# Fitting an antibody to a basic face of a helix-turn-helix protein

A surface crowded with lysines and arginines posed an awkward chemical problem. Their charged tips needed water or polar partners, while their long hydrocarbon stems, and the greasy residues between them, offered surface to bury. The surface in question belonged to a putative DNA-binding protein with a helix-turn-helix domain, from a viral metagenome, and the binder was an antibody Fv. All structures and binding effects described here were computed, not measured.

The target sequence, possibly one domain of the protein: MKRRNDMDVCADILRTVKEKGGAKKTHLVYGANLNFKMVNRYMKRLLIAGLVVHEAGHGSRDRGLYNITEEGETYLKRYMDATDMLGPMVEVSA

The starting design: VH: QVQLVQSGAEVKKPGSSVKVSCKASGGIFRYDVISWVRQAPGQGLEWMGGINVNLGIANYAQKFQGRVTITADESTSTAYMELSSLRSEDTAVYYCARLDDDILSLAFWGQGTLVTVSS VL: DIQMTQSPSSLSASVGDRVTITCRASQSVDDNLNWYQQKPGKAPKLLIYAADSLQSGVPSRFSGSGSGTDFTLTISSLQPEDFATYYCQQDLQVPNTFGQGTKVEIK

Structure prediction before any mutation:
Amino acid sequence: MKRRNDMDVCADILRTVKEKGGAKKTHLVYGANLNFKMVNRYMKRLLIAGLVVHEAGHGSRDRGLYNITEEGETYLKRYMDATDMLGPMVEVSA
Amino acid sequence: QVQLVQSGAEVKKPGSSVKVSCKASGGIFRYDVISWVRQAPGQGLEWMGGINVNLGIANYAQKFQGRVTITADESTSTAYMELSSLRSEDTAVYYCARLDDDILSLAFWGQGTLVTVSS
Amino acid sequence: DIQMTQSPSSLSASVGDRVTITCRASQSVDDNLNWYQQKPGKAPKLLIYAADSLQSGVPSRFSGSGSGTDFTLTISSLQPEDFATYYCQQDLQVPNTFGQGTKVEIK
């Protein structure tokens, strides 16, 4: 697939947050292959949906961490179950 | 089109409670995120709290914790804000505002409800 | 809580002037910064979201810039309908605090 859809990106972010046991935005840039502006928009969507939480840092320069919620883990499970039903997709050469 | 229509103005005595309604149309209410913002006469905007209808979770500014209750009724597509133990400084216009799913910011606002607290 | 401080609290300007309003957050809000316009007796109207993105239906003379703690709303050529009070708001974390407002008045 040449481009991920929003659900694919959200799943990559949640997987990264879960694997790190709490993630900074820079972890998401590398772990989910996003630029900083995309990270900001997707994290806002995930926060609003209750799939992640932001835990404030200590002091003005510590931006804190993002953690996955129980609802976020449910999203990942449902995403992977749905994706597995489709199986591998192979494009036909012209 | 998204519309938010609020209940009418109220005059209340100190110590009483007020419950303002906000009826949403033009979307799927279950997925709404609705905030309540007030504005005292001649003053700025003050965020009071909000509700994620789908999750059933409400959050409040610390200033209002214990006095404000925000709820939603999916069957009527209506959010409510109840403020108790009213004081004269609670005299304000109370707005509901709805999050736009695409931009993730409060793009849709009700017309406002004036609540006057006087003895 | 994140405090939002606007500057100036009021200004006087003429039609055609370039107007600049600043907003400072007490801690980083990344790009989670909105600008609203409010006219007397009316609900606020969203102008700018995500610090620099123009809301649909808002004239292109409005623009936003900044990230982190320092943000700017600019009106490139003030029009008669732009005399209003402007508010910034952070929506990174609850409570989603507003700045105190900036009143733009006719000179």

Numbering ran sequentially along each chain. Binder residues are marked VH or VL, and unmarked residues belong to the target. Each trial edited the template, meaning the best design so far, and was compared with it.

In the starting model, VL D30 formed salt bridges with K25 and R63, VL D52 with K37, and VL D91 with K44. VH gathered around I48 and the helix carrying it.

## The I48 patch and the charges beside it

Trial 1 changed N to G at VH position 52 and S to I at VL position 28, which was predicted to make the binder less potent than the template. VH N52 had hydrogen-bonded to the backbone of I48, something a glycine has no side chain to do, and VL S28 had only grazed R63. The variant could not be placed reliably on the target, so its contacts were unknown.

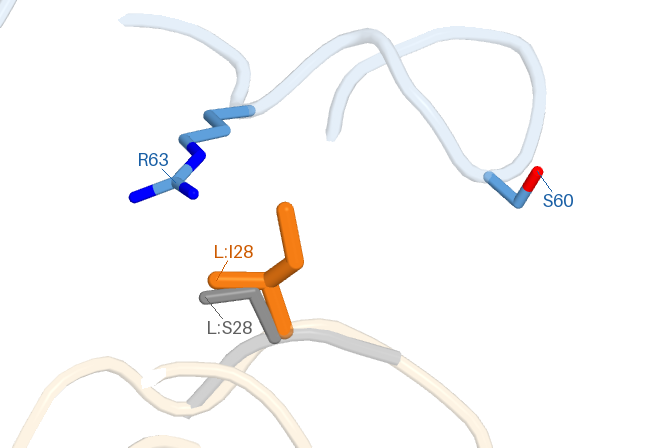
S to I at VL position 28, overlaid on the template's pose near S60 and R63, with the old side chain gray, the new one orange and target residues blue. In every panel, a dashed line is a polar contact in that particular model; the description keeps to bonds found in a majority of the models.

Trial 2 changed L to P at VH position 99 and D to S at VL position 30. Predicted binding was weaker. The leucine had rested against I48, and the aspartate had paired with K25 and R63. No dependable pose emerged, but serine could not form those salt bridges, and proline may have constrained the base of CDR-H3.

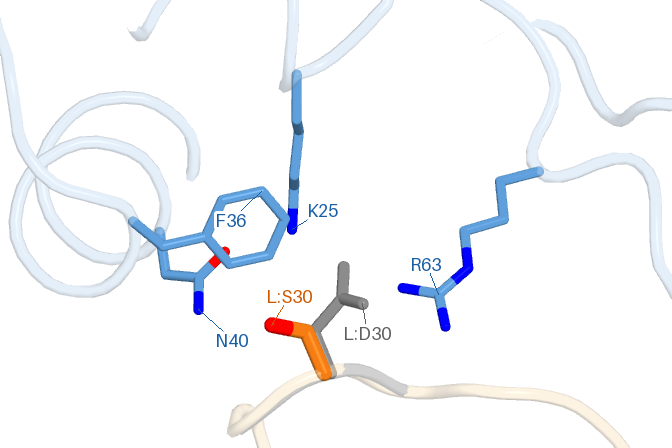
D to S at VL position 30, overlaid on the template's pose near K25, F36, N40 and R63.

With V to P at VH position 33 and L to V at VH position 55, in trial 3, the association was expected to weaken. VH V33 had brushed I48, and VH L55 had skimmed A49 and G50. The variant's placement was uncertain, and such faint contacts did not explain the result.

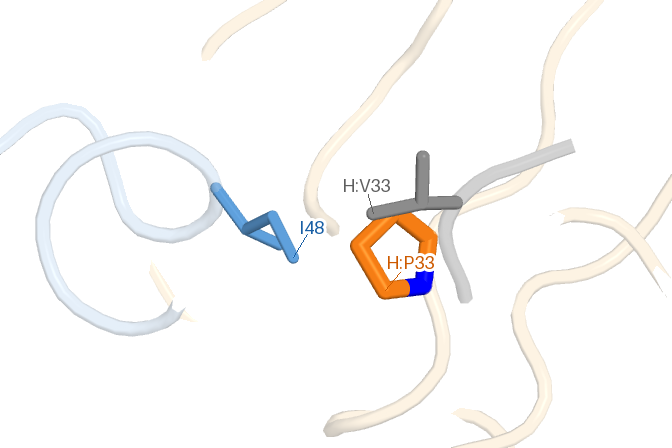
V to P at VH position 33, beside I48.

Trial 4 evaluated D to S at VL position 31 and D to Q at VL position 52. This binder was predicted to bind more weakly than the template. VL D31 had lain against N40, and VL D52 had formed the salt bridge with K37. Removing two negative charges opposite a basic surface was a plausible cause, though there was no trustworthy pose to check.

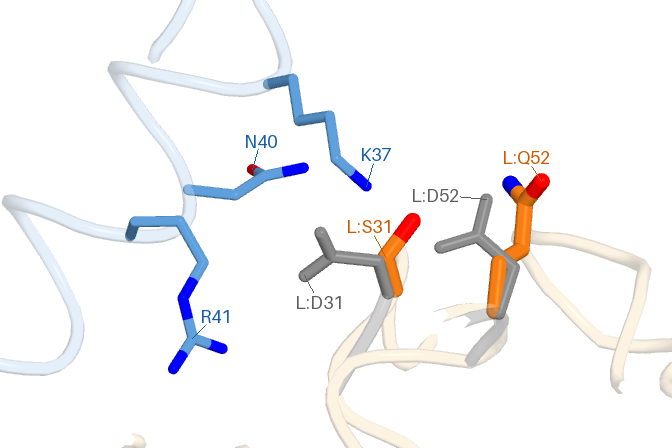
D to S at VL position 31 and D to Q at VL position 52, overlaid on the template's pose near K37, N40 and R41.

Trial 5 combined L to V at VH position 99 with D to N at VL position 31, and the modelled hold was looser than the template's. One edit shortened a side chain touching I48, and the other neutralized one touching N40. Without a credible pose, neither could be singled out.

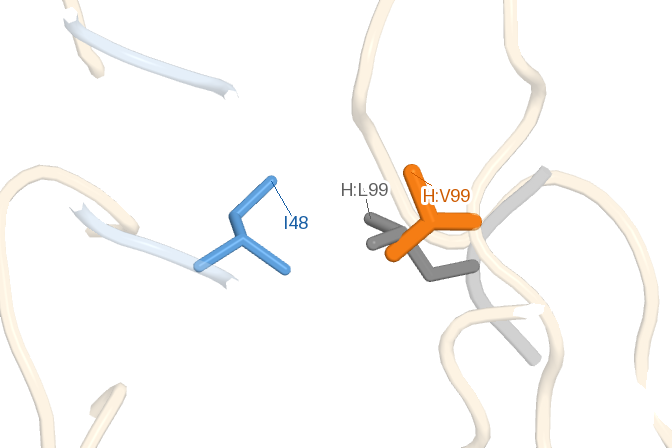
L to V at VH position 99, beside I48.

In trial 6, D to H at VL position 30 and D to E at VL position 91 lowered the predicted potency. The complex was again poorly defined. A mostly neutral histidine would be a poor partner for K25 and R63, while glutamate kept the charge opposite K44 but carried it one carbon farther out.

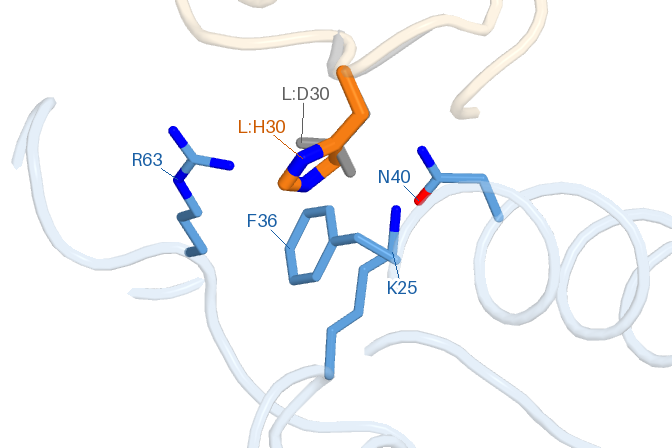
D to H at VL position 30, overlaid on the template's pose near K25, F36, N40 and R63.

## CDR-L1, between R63 and the N40 helix

After L to N at VH position 55 and N to S at VL position 32, in trial 7, computed binding was weaker. The original residues had made only glancing contacts, VH L55 with A49 and G50, and VL N32 with K44. The variant gave no reliable pose, and the cause stayed unclear.

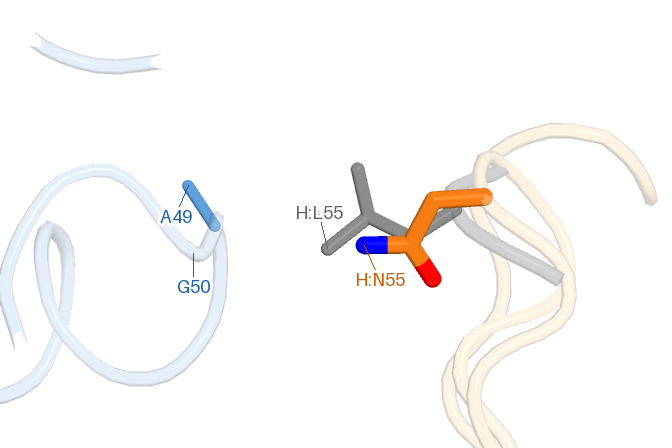
L to N at VH position 55, overlaid on the template's pose near A49 and G50.

When trial 8 applied L to Y at VH position 99 and S to D at VL position 28, the interaction was expected to weaken. An aspartate near R63 looked complementary on paper, but no convincing complex formed in the model. The tyrosine may have been too bulky for the space leucine had filled beside I48.

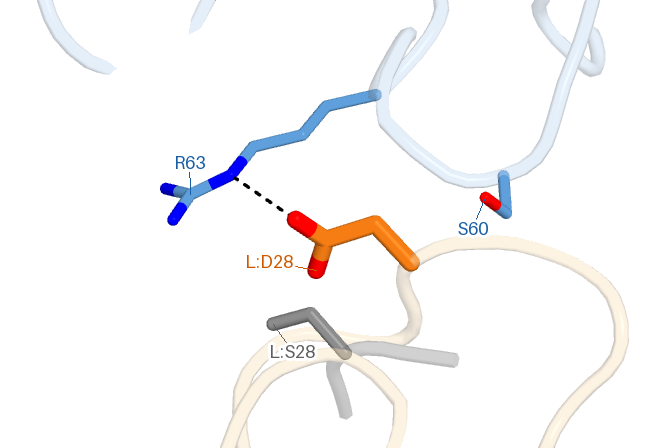
S to D at VL position 28, near S60 and R63.

Trial 9 evaluated S to Y at VL position 28 and N to Y at VL position 32. This binder was predicted to bind far more strongly, and it became the template. Where serine had scarcely reached R63, VL Y28 now lay against it. VL Y32 turned a faint touch on K44 into packing against N40 and K44, with a hydrogen bond to the N40 backbone.

Nearby, VL D30 lost its salt bridge with R63 but gained a hydrogen bond to N40, while VL D31 and the backbone of VL A50 both engaged K37. Tyrosine probably suited this surface because its ring could cover long side chains while its hydroxyl remained a polar partner. The two edits shared the credit.

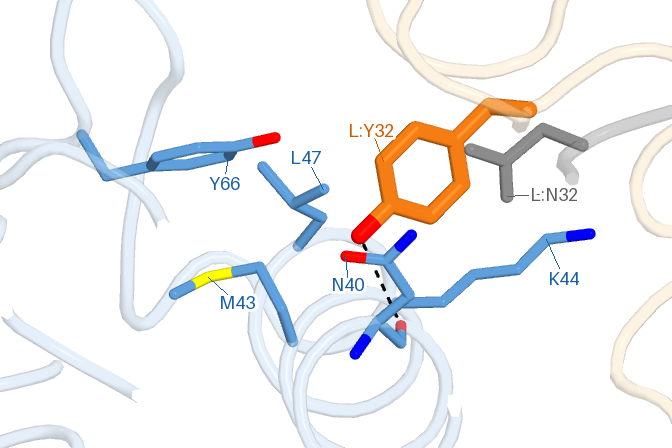
N to Y at VL position 32, among N40, M43, K44, L47 and Y66.

Trial 10 changed Y to Q at VL position 28 and Y to N at VL position 32. Judged against the new template, the predicted hold was looser. Glutamine still leaned on R63, but asparagine gave up the N40 contacts and only brushed K44. VL D30 also swapped N40 for R63 again. The greater loss of contacts pointed toward VL position 32, without isolating it.

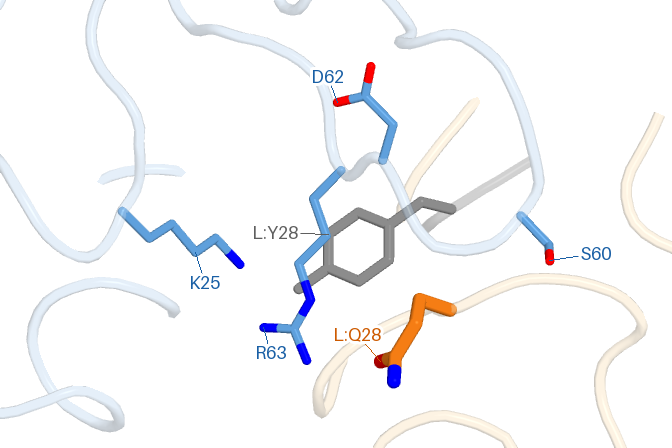
Y to Q at VL position 28, near K25, S60, D62 and R63.

In trial 11, L to V at VH position 55 and D to H at VL position 31 left predicted potency about the same, and the template was kept. Valine lost the leucine's contact with A49. Histidine gave up the K37 salt bridge and a hydrogen bond to N40, but still touched N40 and bonded to K25. VL D30 and VL Y32 shifted from N40 to Y66 and L47 respectively, and VL Y28 gained a backbone hydrogen bond with S60. The new contacts apparently offset the lost ones.

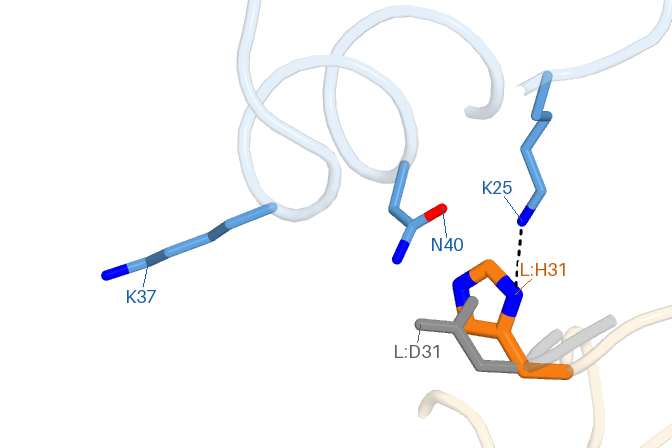
D to H at VL position 31, near K25, K37 and N40.

## VL against the H54 strand and the neighboring helix

Modelled binding was weaker after trial 12, which changed D to G at VL position 30 and L to E at VL position 92. Glycine kept neither the K25 salt bridge nor the N40 hydrogen bond. Glutamate traded the leucine's packing against H54 and Y66 for a hydrogen bond to H54, and VL Q93 lost its own bond to that residue. A new bond from VL Y28 to R63 evidently did not compensate.

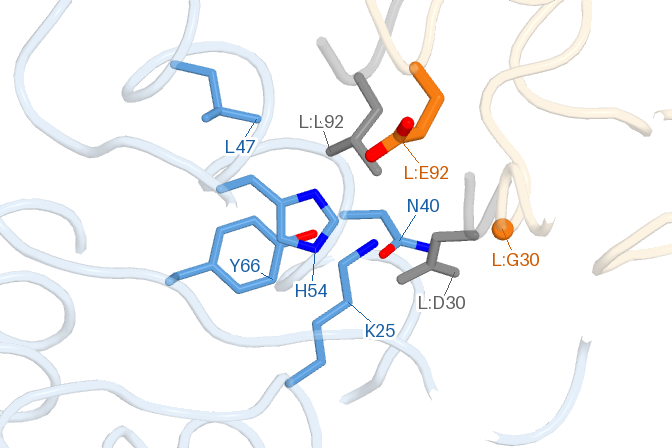
L to E at VL position 92 and D to G at VL position 30, with K25, N40, L47, H54 and Y66.

With Y to S at VL position 28 and Y to F at VL position 32, in trial 13, the association was expected to weaken. Serine hydrogen-bonded to R63 instead of lying along it. Phenylalanine sat against N40, K44 and L47 but had no hydroxyl for the N40 backbone. The links from VL D30 to N40, and from VL D31 and VL A50 to K37, also disappeared. The hydroxyl may have helped seat the loop, though the second edit confounded that reading.

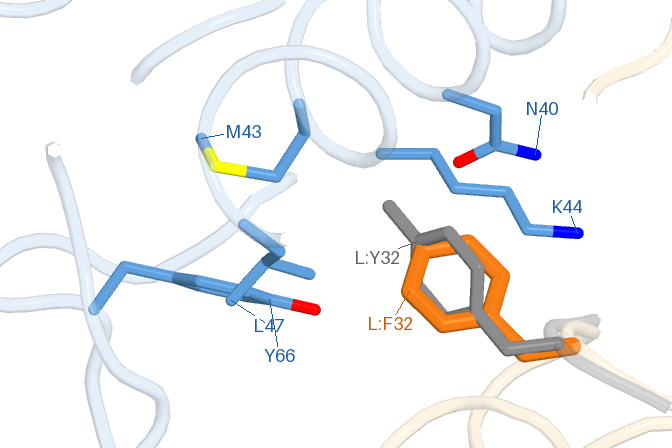
Y to F at VL position 32, among N40, M43, K44, L47 and Y66.

Trial 14 evaluated V to L at VH position 33 and Q to D at VL position 93. This binder was predicted to bind far more weakly, and it had no dependable pose. VL Q93 had hydrogen-bonded to both the side chain and backbone of H54. Aspartate was shorter, lacked an amide donor and put negative charge near E55. The larger leucine might also have crowded I48, which valine had only grazed.

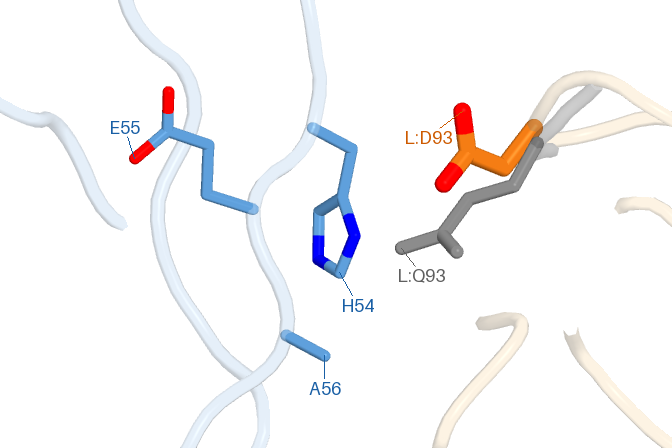
Q to D at VL position 93, overlaid on the template's pose near H54, E55 and A56.

## The VH loops, from E71 to R41

Trial 15 changed Y to K at VH position 31 and I to K at VH position 57. The predicted hold was firmer, and both edits entered the template. Neither old residue had made lasting contact with the target, nor did VH K31. VH K57, however, formed a salt bridge with E71, while VH L55 slipped off A49. That bridge was the likeliest explanation, suggesting that even a basic target could offer an acidic foothold.

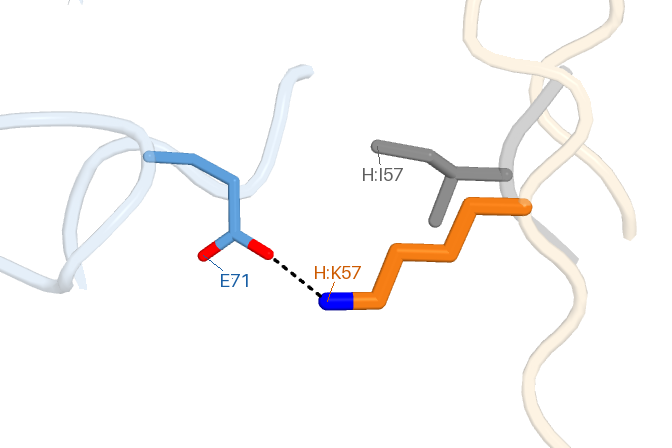
I to K at VH position 57, beside E71.

In trial 16, L to V at VH position 99 and Y to D at VL position 28 made the binder far less potent by prediction. The template's contacts at these positions had been with I48 and R63, and the variant could not be placed with confidence. Aspartate lacked the ring that had covered R63 and may have been repelled by the adjacent D62.

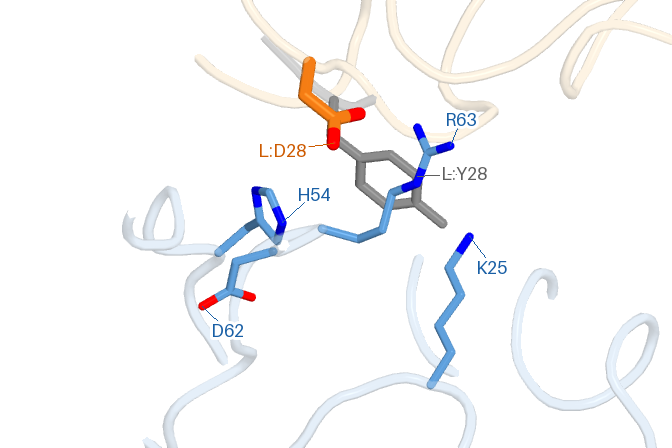
Y to D at VL position 28, near K25, H54, D62 and R63.

After L to Y at VH position 104 and D to E at VL position 30, in trial 17, computed binding was far weaker. Tyrosine kept the leucine's backbone bond to K44 and its packing against K44, R45 and I48, but VH D101 lost a backbone bond to R45. Glutamate still touched K25 but exchanged the salt bridge and the N40 bond for a hydrogen bond to Y66. VL D31 left N40 and paired with K25. The longer side chains may have disturbed the fit, though these exchanges did not fully explain so large a drop.

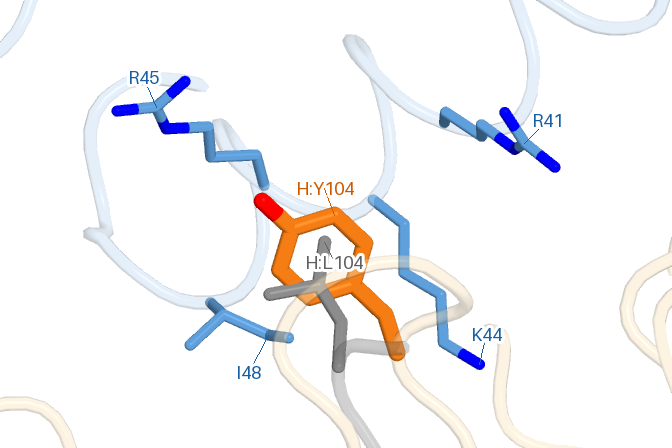
L to Y at VH position 104, against R41, K44, R45 and I48.

When trial 18 applied L to V at VH position 99 and D to K at VH position 102, the interaction was expected to strengthen, and both edits were kept. Valine still met I48. Lysine only skimmed R41, where the aspartate had made a backbone hydrogen bond, but VH I103 took up such a bond. VH N52 gained a bond to the A49 backbone, and VH L55 settled against E71. VH L104 and VH S105 lost bonds to K44, and VL Q93 lost its bond to the H54 backbone.

Charge alone would have argued against a lysine beside R41, so a repositioning of the loops seemed the better explanation. The same valine had appeared in the losing trials 5 and 16, a reminder that a paired result was no verdict on either edit.

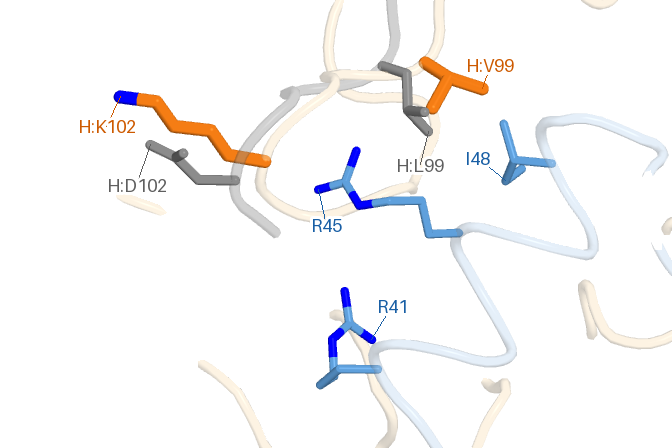
L to V at VH position 99 and D to K at VH position 102, with R41, R45 and I48.

## The whole interface

The design from trial 18 was the best overall, with a confidently modelled interface and predicted binding far stronger than the start's. It carried the edits of trials 9, 15 and 18.

The final design: VH: QVQLVQSGAEVKKPGSSVKVSCKASGGIFRKDVISWVRQAPGQGLEWMGGINVNLGKANYAQKFQGRVTITADESTSTAYMELSSLRSEDTAVYYCARVDDKILSLAFWGQGTLVTVSS VL: DIQMTQSPSSLSASVGDRVTITCRASQYVDDYLNWYQQKPGKAPKLLIYAADSLQSGVPSRFSGSGSGTDFTLTISSLQPEDFATYYCQQDLQVPNTFGQGTKVEIK

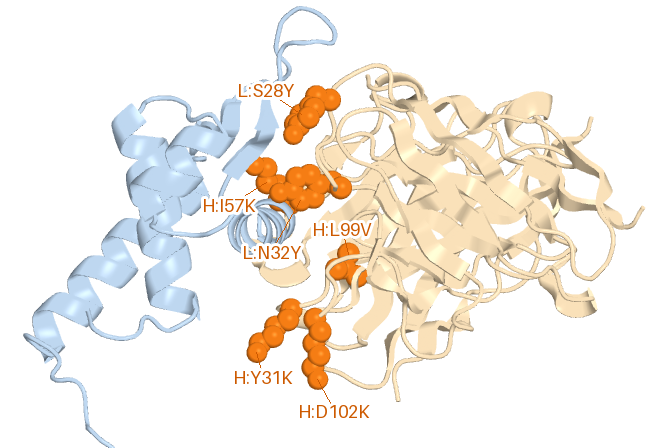
The final complex, with the target pale blue, the binder pale orange and side chains that differ from the start as orange spheres.

On the VL side, the predictions favored aspartates at positions 30, 52 and 91, facing K25, K37 and K44. VL D31 also paired with K37, though histidine was tolerated there in one combination. They favored tyrosines at VL positions 28 and 32, covering R63 and the N40 and K44 surface, along with the hydrophobic VL L92 against H54 and Y66 and the amide of VL Q93 bonded to H54.

On the VH side, they favored compact aliphatic residues at positions 33 and 99 against I48, and leucine at 104 along K44 and R45. VH N52 bonded to the target backbone at I48 and A49, the CDR-H3 backbone held R41 and R45, and a lysine at VH position 57 reached E71.

With the caution that every edit was tested in a pair, the predictions argued against replacing VL D30, even with glutamate, and against proline or added bulk around I48. They also disfavored new acids at VL positions 28, 92 and 93. This basic target appeared to want negative charge at specific lysines, with close packing and hydrogen bonds in between.